The target is a nucleotidyltransferase substrate binding protein like protein from Bacillota.

Target sequence: MNNRDFQIISKIFKEIEVVEDLIVGFNLEKFSSDERTKRAVCMTIINIGELTKSLTEDFKDAYNNIPWKSIAGMRDITAHKYQTLKVGDVWVTILNDIPKLKVQLNEILKDVLD

Starting nanobody, numbered sequentially along the chain: EVQLVESGGGQVETGGSLRLSCQASGSTFSDYGMAWFRQRPGKEREFVATITALNGRTTYGSSVKGRFTISRDNAKSTVYLQMNSLKPEDTAVYYCYAAKFLRRSWGQGTQVTVSS

Modelled complex:
């Protein structure tokens, strides 16, 4: 893994930790009514998607069990279709997809430190 | 994409129970966060329950918590909603929902009617 891809993965991991911190103690009802947190989470999702777009193709091919295209696509969905973005969709993503991605990225980071 | 087909809807008396099923096809079911939403007469579609793919963690809407249980069977590519202690206000079209990184799929819905 080249140093640039490692730095990008490390930044994505940090963005995931920001999402986790932002939603501590939240349920969907609280999340739906908290404009500050919703916007912060959406910005973090945009950052994750944007960072993913910068990964090399060789890296993405090496870890093709991770759906890089779908992850990068979150940036476009969030930035371009924000007015139609439903809070329930964001909630399912941060409960399901983000923790799964965190586990996968942690495995990559452990391999590199070998 | 994933395709979703709900079943198990019907008419039941107040206090009764019903179990909804949602069969998924067309993609790897085990990757998807699964949820149930419902649309009550004259209302917007609302969240009912979700179950994560990674560890099966469940979350419920406040109006159904303690009465409804979401579960999944990855081997059968199926998600379930067990509905107990049903009330007339639970009358709705129930929709199965799958999402992966903000890309969503909906089933066509199944009608649940709770009579008094």
């Amino acid at each position: 893994m080249n140093n640039r891809d490692f730095q990008i993965i490390s930044k994505i991991f940090k963005e995931i930790e920001v999402v986790e911190d932002l939603i501590v103690g939240f349920n969907l009802e609280k999340f739906s009514s908290d404009e500050r947190t919703k916007r912060a989470v959406c910005m973090t999702i945009i950052n994750i998607g944007e960072l993913t777009k910068s990964l090399t193709e060789d890296f993405k091919d090496a870890y093709n069990n991770i759906p890089w295209k779908s992850i990068a696509g979150m940036r476009d969905i969030t930035a371009h279709k924000y007015q139609t973005l439903k809070v329930g969709d964001v909630w399912v993503t941060i409960l399901n997809d983000i923790p799964k991605l965190k586990v996968q990225l942690n495995e990559i980071l452990k391999d590199v430190l070998d | 994409e994933v395709q979703l087909v709900e079943s198990g809807g019907g008419q039941v008396e107040t206090g009764g129970s019903l179990r909804l099923s949602c069969q998924a096809s067309g993609s790897t079911f085990s990757d998807y966060g699964m949820a149930w939403f419902r649309q009550r007469p004259g209302k917007e579609r609302e969240f009912v329950a979700t179950i994560t793919a990674l560890n099966g963690r469940t979350t419920y809407g406040s109006s159904v918590k303690g009465r409804f249980t979401i579960s999944r069977d990855n081997a059968k590519s199926t998600v379930y909603l067990q509905m107990n202690s049903l009330k007339p206000e639970d009358t709705a079209v129930y929709y199965c929902y799958a999402a992966k990184f903000l890309r969503r799929s909906w089933g066509q819905g199944t009608q649940v009617t709770v009579s008094s």

All structures and binding effects described here are computed predictions, and none has been measured.

## Design 1: p.Tyr97Arg

The binder's Tyr97, in CDR3, hydrogen-bonds to target Asp89 and lies against both it and Val92. When p.Tyr97Arg is modeled, the complex is greatly destabilized.

No reliable binding arrangement emerges. Arginine could in principle pair with aspartate, but a flexible, charged chain probably replaces the ring's flat surface poorly. The starting sequence remains the working design.

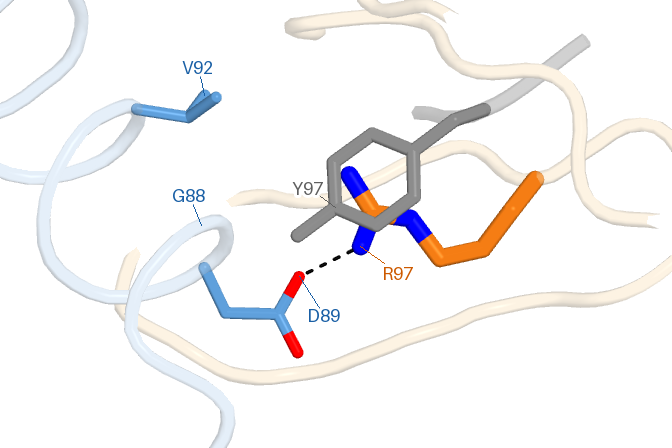
Close-up of p.Tyr97Arg near target Gly88, Asp89 and Val92, with the old side chain gray, the new one orange and target residues blue. Each close-up shows one of several predicted models, with close polar atoms joined by dashes; the text counts only contacts that most of the models share.

## Design 2: p.Thr52Asn/p.Leu54Asn

In the binder's CDR2, Thr52 rests against target Leu95 and Asn96, and Leu54 against target Pro99. Predicted affinity following the two changes turns out much lower.

The nanobody cannot be placed with confidence, and the pair is dropped. Losing leucine's nonpolar contact may matter, but this design alone cannot separate the changes.

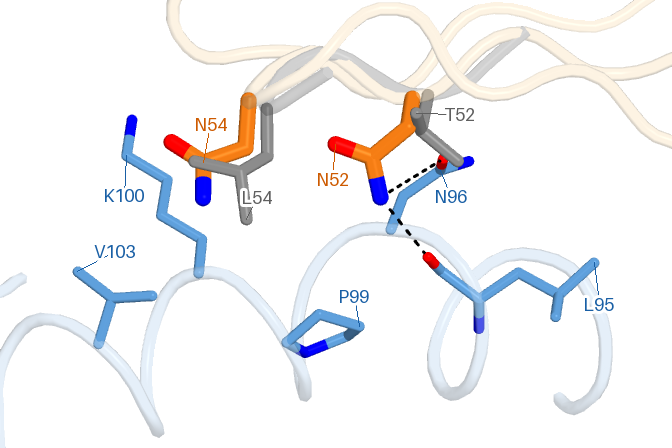
The p.Thr52Asn/p.Leu54Asn changes with target Leu95, Asn96, Pro99 and Lys100.

## Design 3: p.Thr52Asn

Here only the binder's Thr52, next to target Leu95 and Asn96, is replaced. The variant behaves as an improved binder in the model and becomes the working design.

Asn52 hydrogen-bonds to the backbone of target Leu95. The binder's Phe37 and Phe47 gain contact with target Val92, and its Thr50 bonds to target Asn96, while its Ala53 and Arg103 lose their links to target Asn96 and Ile77, respectively. Removing threonine's branch near the backbone may let this face settle more closely. The result also implicates p.Leu54Asn in design 2, at least in that combination.

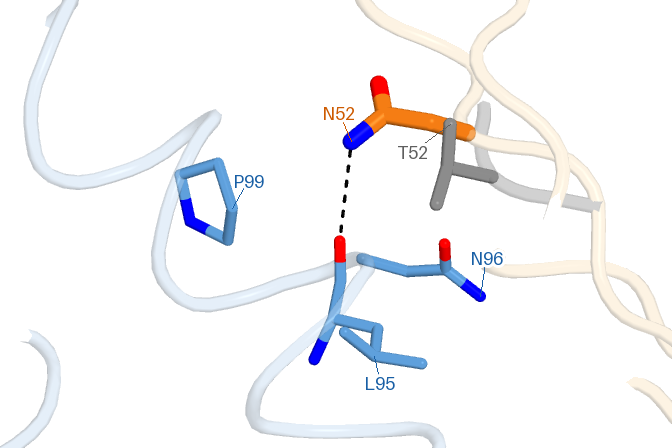
The p.Thr52Asn change with target Leu95, Asn96 and Pro99.

## Design 4: p.Gly33Ile/p.Leu102Val

The binder's Gly33, in CDR1, only grazes target Asn96 and Asp97. Its Leu102, in CDR3, nestles among target Met74, Ile77, Asp89, Val90 and Thr93, with a backbone hydrogen bond to Thr93. Together, the changes sharply reduce predicted binding.

The modeled placement is unreliable, and neither change is kept. Isoleucine may crowd a tight spot, valine may fall short of leucine's partners, or both.

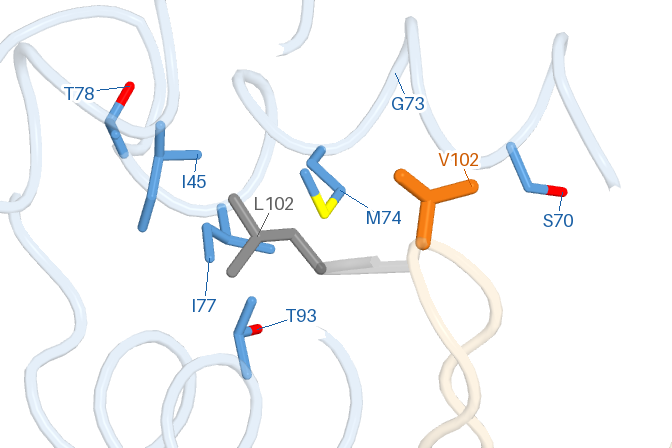
The p.Leu102Val change with target Met74, Ile77, Thr93 and their neighbors.

## Design 5: p.Leu102Phe

Consider a larger residue in place of the binder's Leu102, in the same mostly nonpolar pocket around target Met74, Ile77 and Val90. Relative to the working design, expected affinity is greatly lowered.

Again there is no trustworthy complex, so leucine stays. Phenylalanine is hydrophobic too, which suggests that the pocket selects for shape and cannot accommodate a rigid ring.

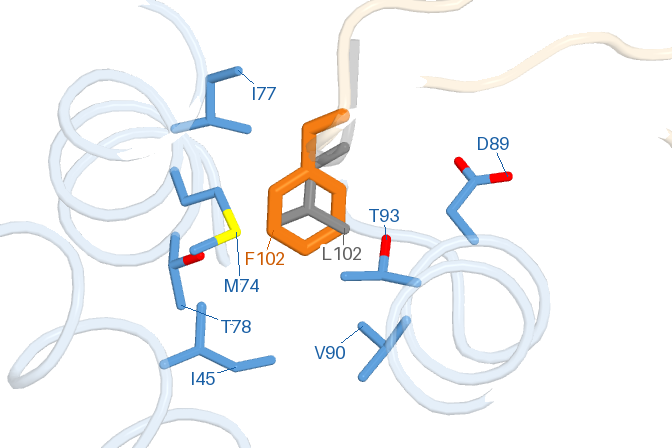
The p.Leu102Phe change among target Met74, Ile77, Val90 and Thr93.

## Design 6: p.Asn52Ser

The binder's Asn52, which bonds to the backbone of target Leu95, becomes serine. The predicted effect on binding is essentially nil, and asparagine is retained.

Ser52 merely brushes target Asn96. Since the hydrogen bond goes at no clear cost, it probably does not explain the gain in design 3. Serine and asparagine are both compact and lack threonine's branch, which may count for more.

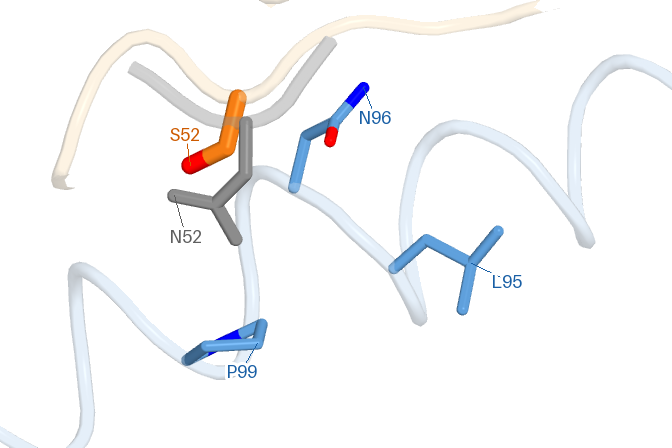
The p.Asn52Ser change with target Leu95, Asn96 and Pro99.

## Design 7: p.Lys100Glu

The binder's Lys100, in CDR3, leans on target Pro67. When the charge reversal p.Lys100Glu is modeled, the complex is stabilized, and the change enters the working design.

Glu100 keeps the Pro67 contact and also touches and hydrogen-bonds to target Ser70. The binder's Arg103 bonds to Ser70 too, and its Asp31 gains a backbone hydrogen bond with the target's own Lys100. Binder Asn52 trades its bond to target Leu95 for contact with Asn96. A carboxylate is a good acceptor for a serine hydroxyl, which plausibly explains the benefit.

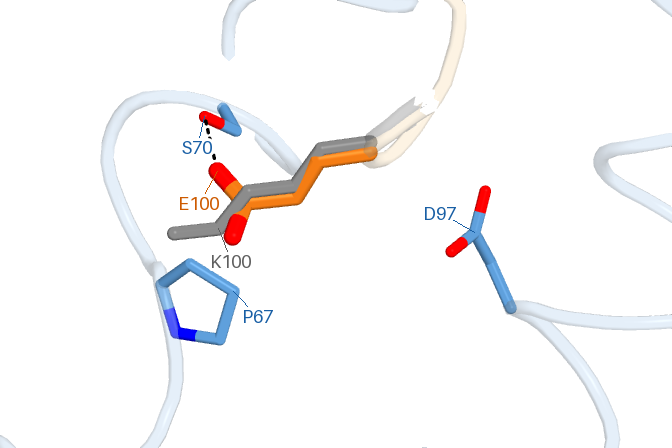
The p.Lys100Glu change with target Pro67, Ser70 and Asp97.

## Design 8: p.Glu100His

Histidine replaces the binder's Glu100, the partner of target Pro67 and Ser70. Computed affinity turns out far lower, so glutamate stays.

His100 touches Pro67 but loses Ser70. Binder Asn52 regains its bond to target Leu95, while binder Asp31 loses its backbone bond to target Lys100 and binder Phe47 leaves target Val92. Histidine can form hydrogen bonds, but its ring apparently lacks the geometry needed here.

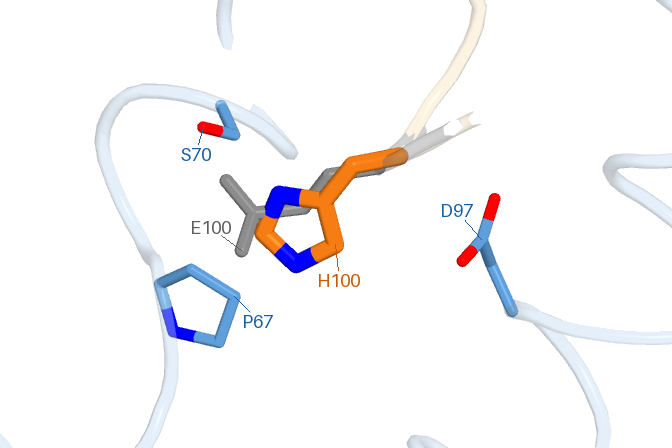
The p.Glu100His change with target Pro67, Ser70 and Asp97.

## Design 9: p.Ala53Thr/p.Ala99Ser

The binder's Ala53, in CDR2, has no lasting target contact, and its Ala99, in CDR3, only skims target Val92 and Asp97. This variant is predicted to be a stronger binder, and both changes are carried forward.

Ser99 hydrogen-bonds to target Thr93 and Asp97, while Thr53 still has no steady partner. Binder Asn52 gains a backbone hydrogen bond with target Asn96. Lost are the salt bridge from binder Asp31 to target Lys100, and the packing of binder Leu54 and Arg104 against target Pro99 and Asp89, respectively. A small hydroxyl suits these polar neighbors, but neither change is tested alone, so the credit belongs to the pair.

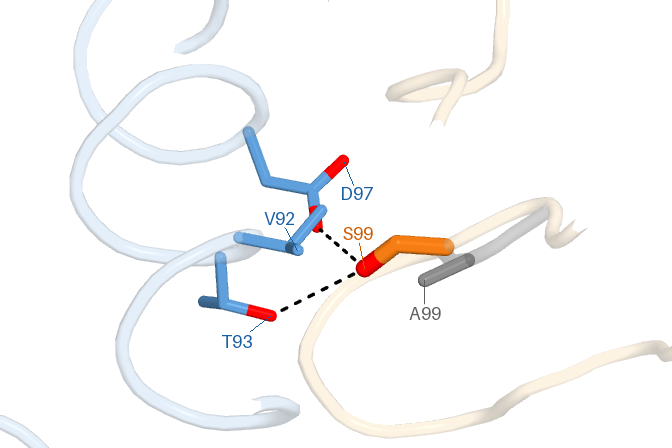
The p.Ala99Ser change with target Val92, Thr93 and Asp97.

## Design 10: p.Gly33Ala/p.Thr59Ala

The binder's Gly33 lightly touches target Val92, Asn96 and Asp97, and its Thr59, in CDR2, lies against target Trp91 and Leu95. In the model, these changes leave binding about the same, and they are not adopted.

Ala33 now rests on target Asn96, while Ala59 keeps only a faint touch on target Leu95. Binder Ser99 loses both hydrogen bonds, but binder Asp31 recovers its salt bridge and Arg104 its packing. Gains and losses may cancel, so neither change can be called neutral by itself.

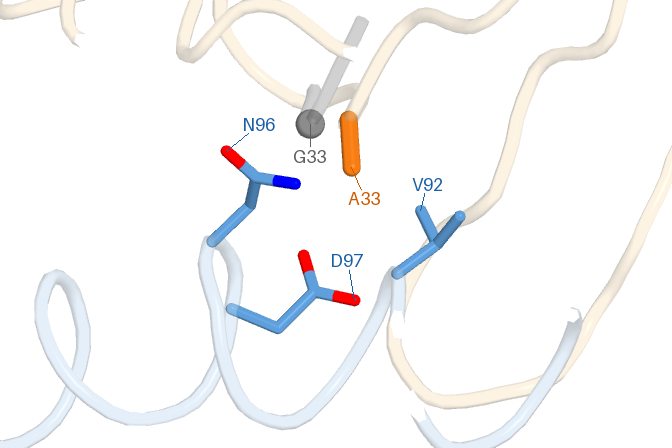
The p.Gly33Ala change with target Val92, Asn96 and Asp97.

## Design 11: p.Tyr97Ser

Consider serine in place of the binder's Tyr97, which bonds to target Asp89 and covers Val92. Predicted affinity falls far below that of the working design, and tyrosine stays.

Ser97 makes no steady target contact, and the hydrogen bonds of binder Ser99 vanish. Gains elsewhere, including binder Ala35 against target Val92, do not compensate. Taken with design 1, this suggests that the ring both supplies packing and holds the hydroxyl within reach of Asp89.

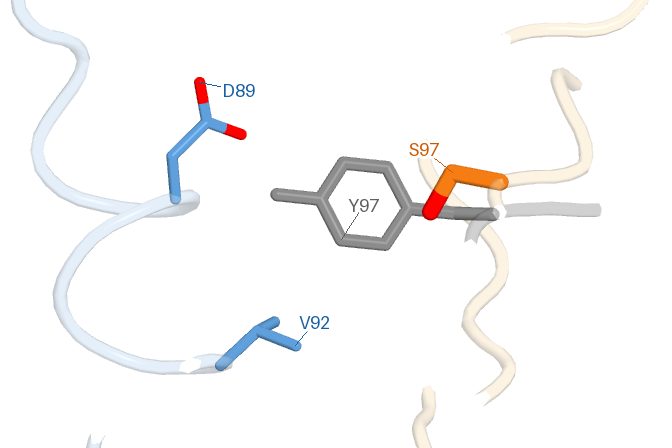
The p.Tyr97Ser change with target Asp89 and Val92.

## Design 12: p.Asp31Tyr

Tyrosine replaces the binder's Asp31, a CDR1 residue with a backbone hydrogen bond to target Lys100. Computed binding moves neither clearly up nor down, and aspartate is kept.

Tyr31 makes only glancing contact with target Asn65 and Lys100. Tolerance of so different a side chain suggests a peripheral position that contributes little.

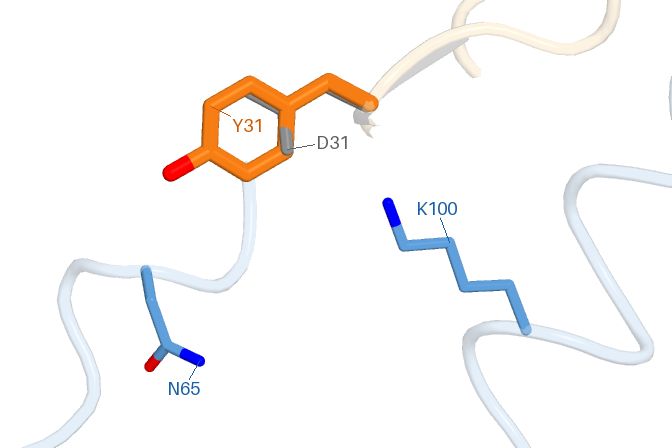
The p.Asp31Tyr change with target Asn65 and Lys100.

## Design 13: p.Asn52Tyr

The binder's Asn52 now sits against target Asn96 and shares a backbone hydrogen bond with it. When p.Asn52Tyr is modeled, the complex is strongly destabilized, so the change is discarded.

Tyr52 contacts target Leu95 instead. Binder Thr53 takes over the bond to Asn96, and binder Leu54 returns to target Pro99. These contacts alone do not explain so large a loss, though the bulky ring may displace the loop.

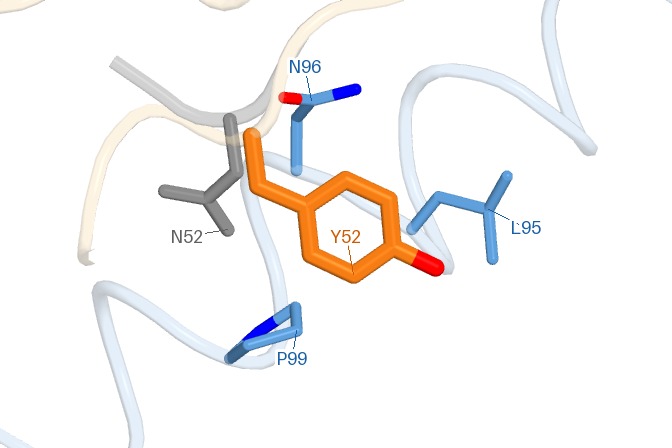
The p.Asn52Tyr change with target Leu95, Asn96 and Pro99.

## Design 14: p.Asn52Tyr/p.Phe101Asn

The binder's Asn52, beside target Asn96, changes together with its Phe101. This CDR3 ring sits among target Pro67, Ser70, Ile71, Met74, Asp97 and Leu101, and the residue makes a backbone hydrogen bond with Asp97. Expected affinity turns out much lower, and the working design stands.

No dependable arrangement is found. Asparagine seems ill suited to a largely nonpolar pocket, but Tyr52 is already costly alone, so the share due to Asn101 is unknown.

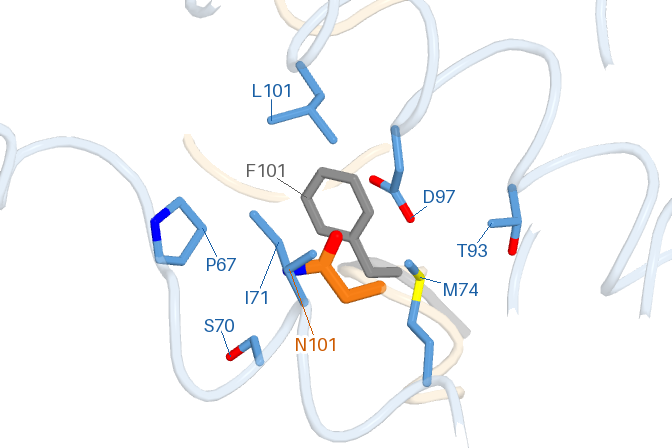
The p.Phe101Asn change among target Pro67, Ile71, Met74, Asp97 and Leu101.

## Design 15: p.Phe101Ser

This time the binder's Phe101, in the pocket lined by target Ile71, Met74 and Leu101, changes alone. The variant behaves as a severely compromised binder in the prediction and is set aside.

The model cannot settle on a placement. Serine would leave the pocket mostly empty, so the ring is likely a main anchor.

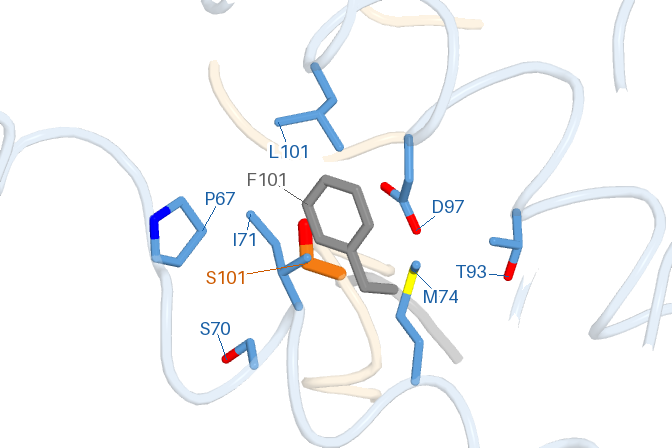
The p.Phe101Ser change among target Pro67, Ile71, Met74, Asp97 and Leu101.

## Design 16: p.Phe101Trp

Tryptophan replaces the binder's Phe101 in that same pocket, which extends from target Pro67 to Leu101. The change reduces predicted binding, though less than serine does, and phenylalanine stays.

Trp101 keeps most of the contacts and the backbone bond, gaining target Ile98 but losing Pro67. Binder Ser99 and Asp31 lose their hydrogen bonds, while Leu54 and Arg104 regain packing. The larger ring seems to fit only by shifting its neighbors.

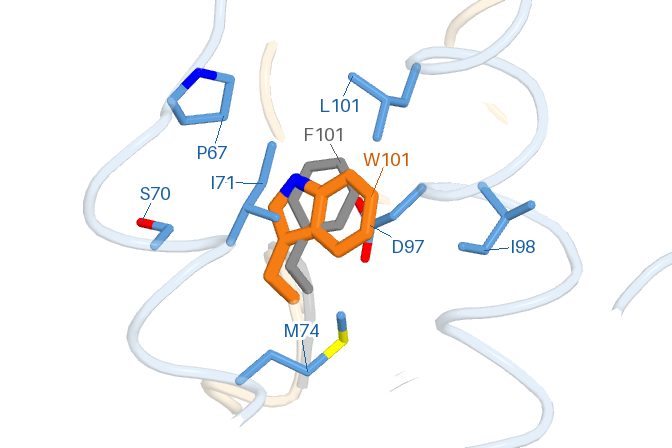
The p.Phe101Trp change among target Pro67, Ile71, Met74, Ile98 and Leu101.

## Design 17: p.Glu100Ser

Consider shortening the binder's Glu100, which touches target Pro67 and bonds to Ser70. Relative to the working design, modeled affinity is lowered, and glutamate is retained.

Ser100 only brushes target Ser70 and Asp97, and renewed packing of binder Arg104 against target Asp89 does not make up for it. Lysine, histidine and serine all lack the Ser70 bond and all fare worse, suggesting that glutamate's reach and carboxylate both matter.

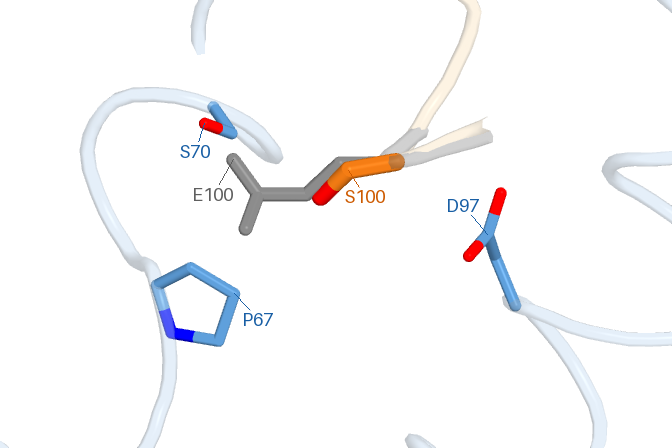
The p.Glu100Ser change with target Pro67, Ser70 and Asp97.

## What the predictions favor

The best overall is design 9, carrying p.Thr52Asn/p.Ala53Thr/p.Ala99Ser/p.Lys100Glu. It is predicted to bind far better than the starting nanobody, with a confidently modeled interface.

Final sequence: EVQLVESGGGQVETGGSLRLSCQASGSTFSDYGMAWFRQRPGKEREFVATINTLNGRTTYGSSVKGRFTISRDNAKSTVYLQMNSLKPEDTAVYYCYASEFLRRSWGQGTQVTVSS

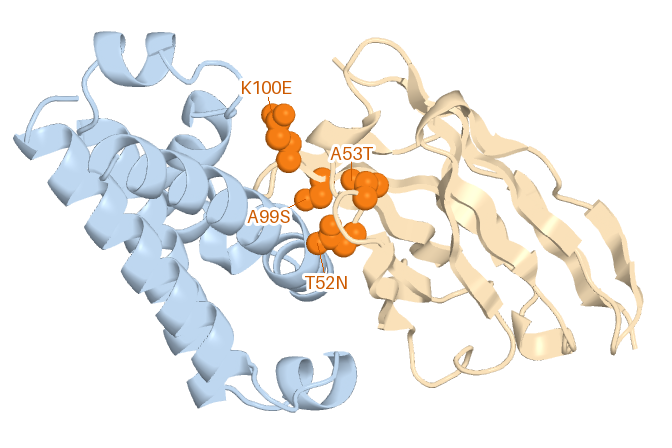
The whole final complex, with the target pale blue, the binder pale orange and the side chains that differ from the start as orange spheres.

The predictions favor three CDR3 anchors on the binder: tyrosine at 97 against target Asp89 and Val92, phenylalanine at 101 in the pocket around target Ile71, Met74 and Leu101, and leucine at 102 beside target Met74, Ile77 and Val90. Every design that replaces one fares worse, even when the newcomer is also hydrophobic.

Around these anchors, the models prefer glutamate at binder position 100 to reach target Ser70, and asparagine or serine at 52 beside target Leu95 and Asn96. Serine at 99, facing target Thr93 and Asp97, is favored together with threonine at 53. Binder position 31 appears permissive. The framework's Phe37, Phe47 and Ser62 also meet the target, around Val92, Leu28 and Glu29, but remain untested.

The predictions argue against bulk at binder position 52, against lysine, histidine or serine at 100, and, more tentatively, against asparagine at 54. Above all, they favor keeping the size and shape of the anchors and refining the polar contacts around them.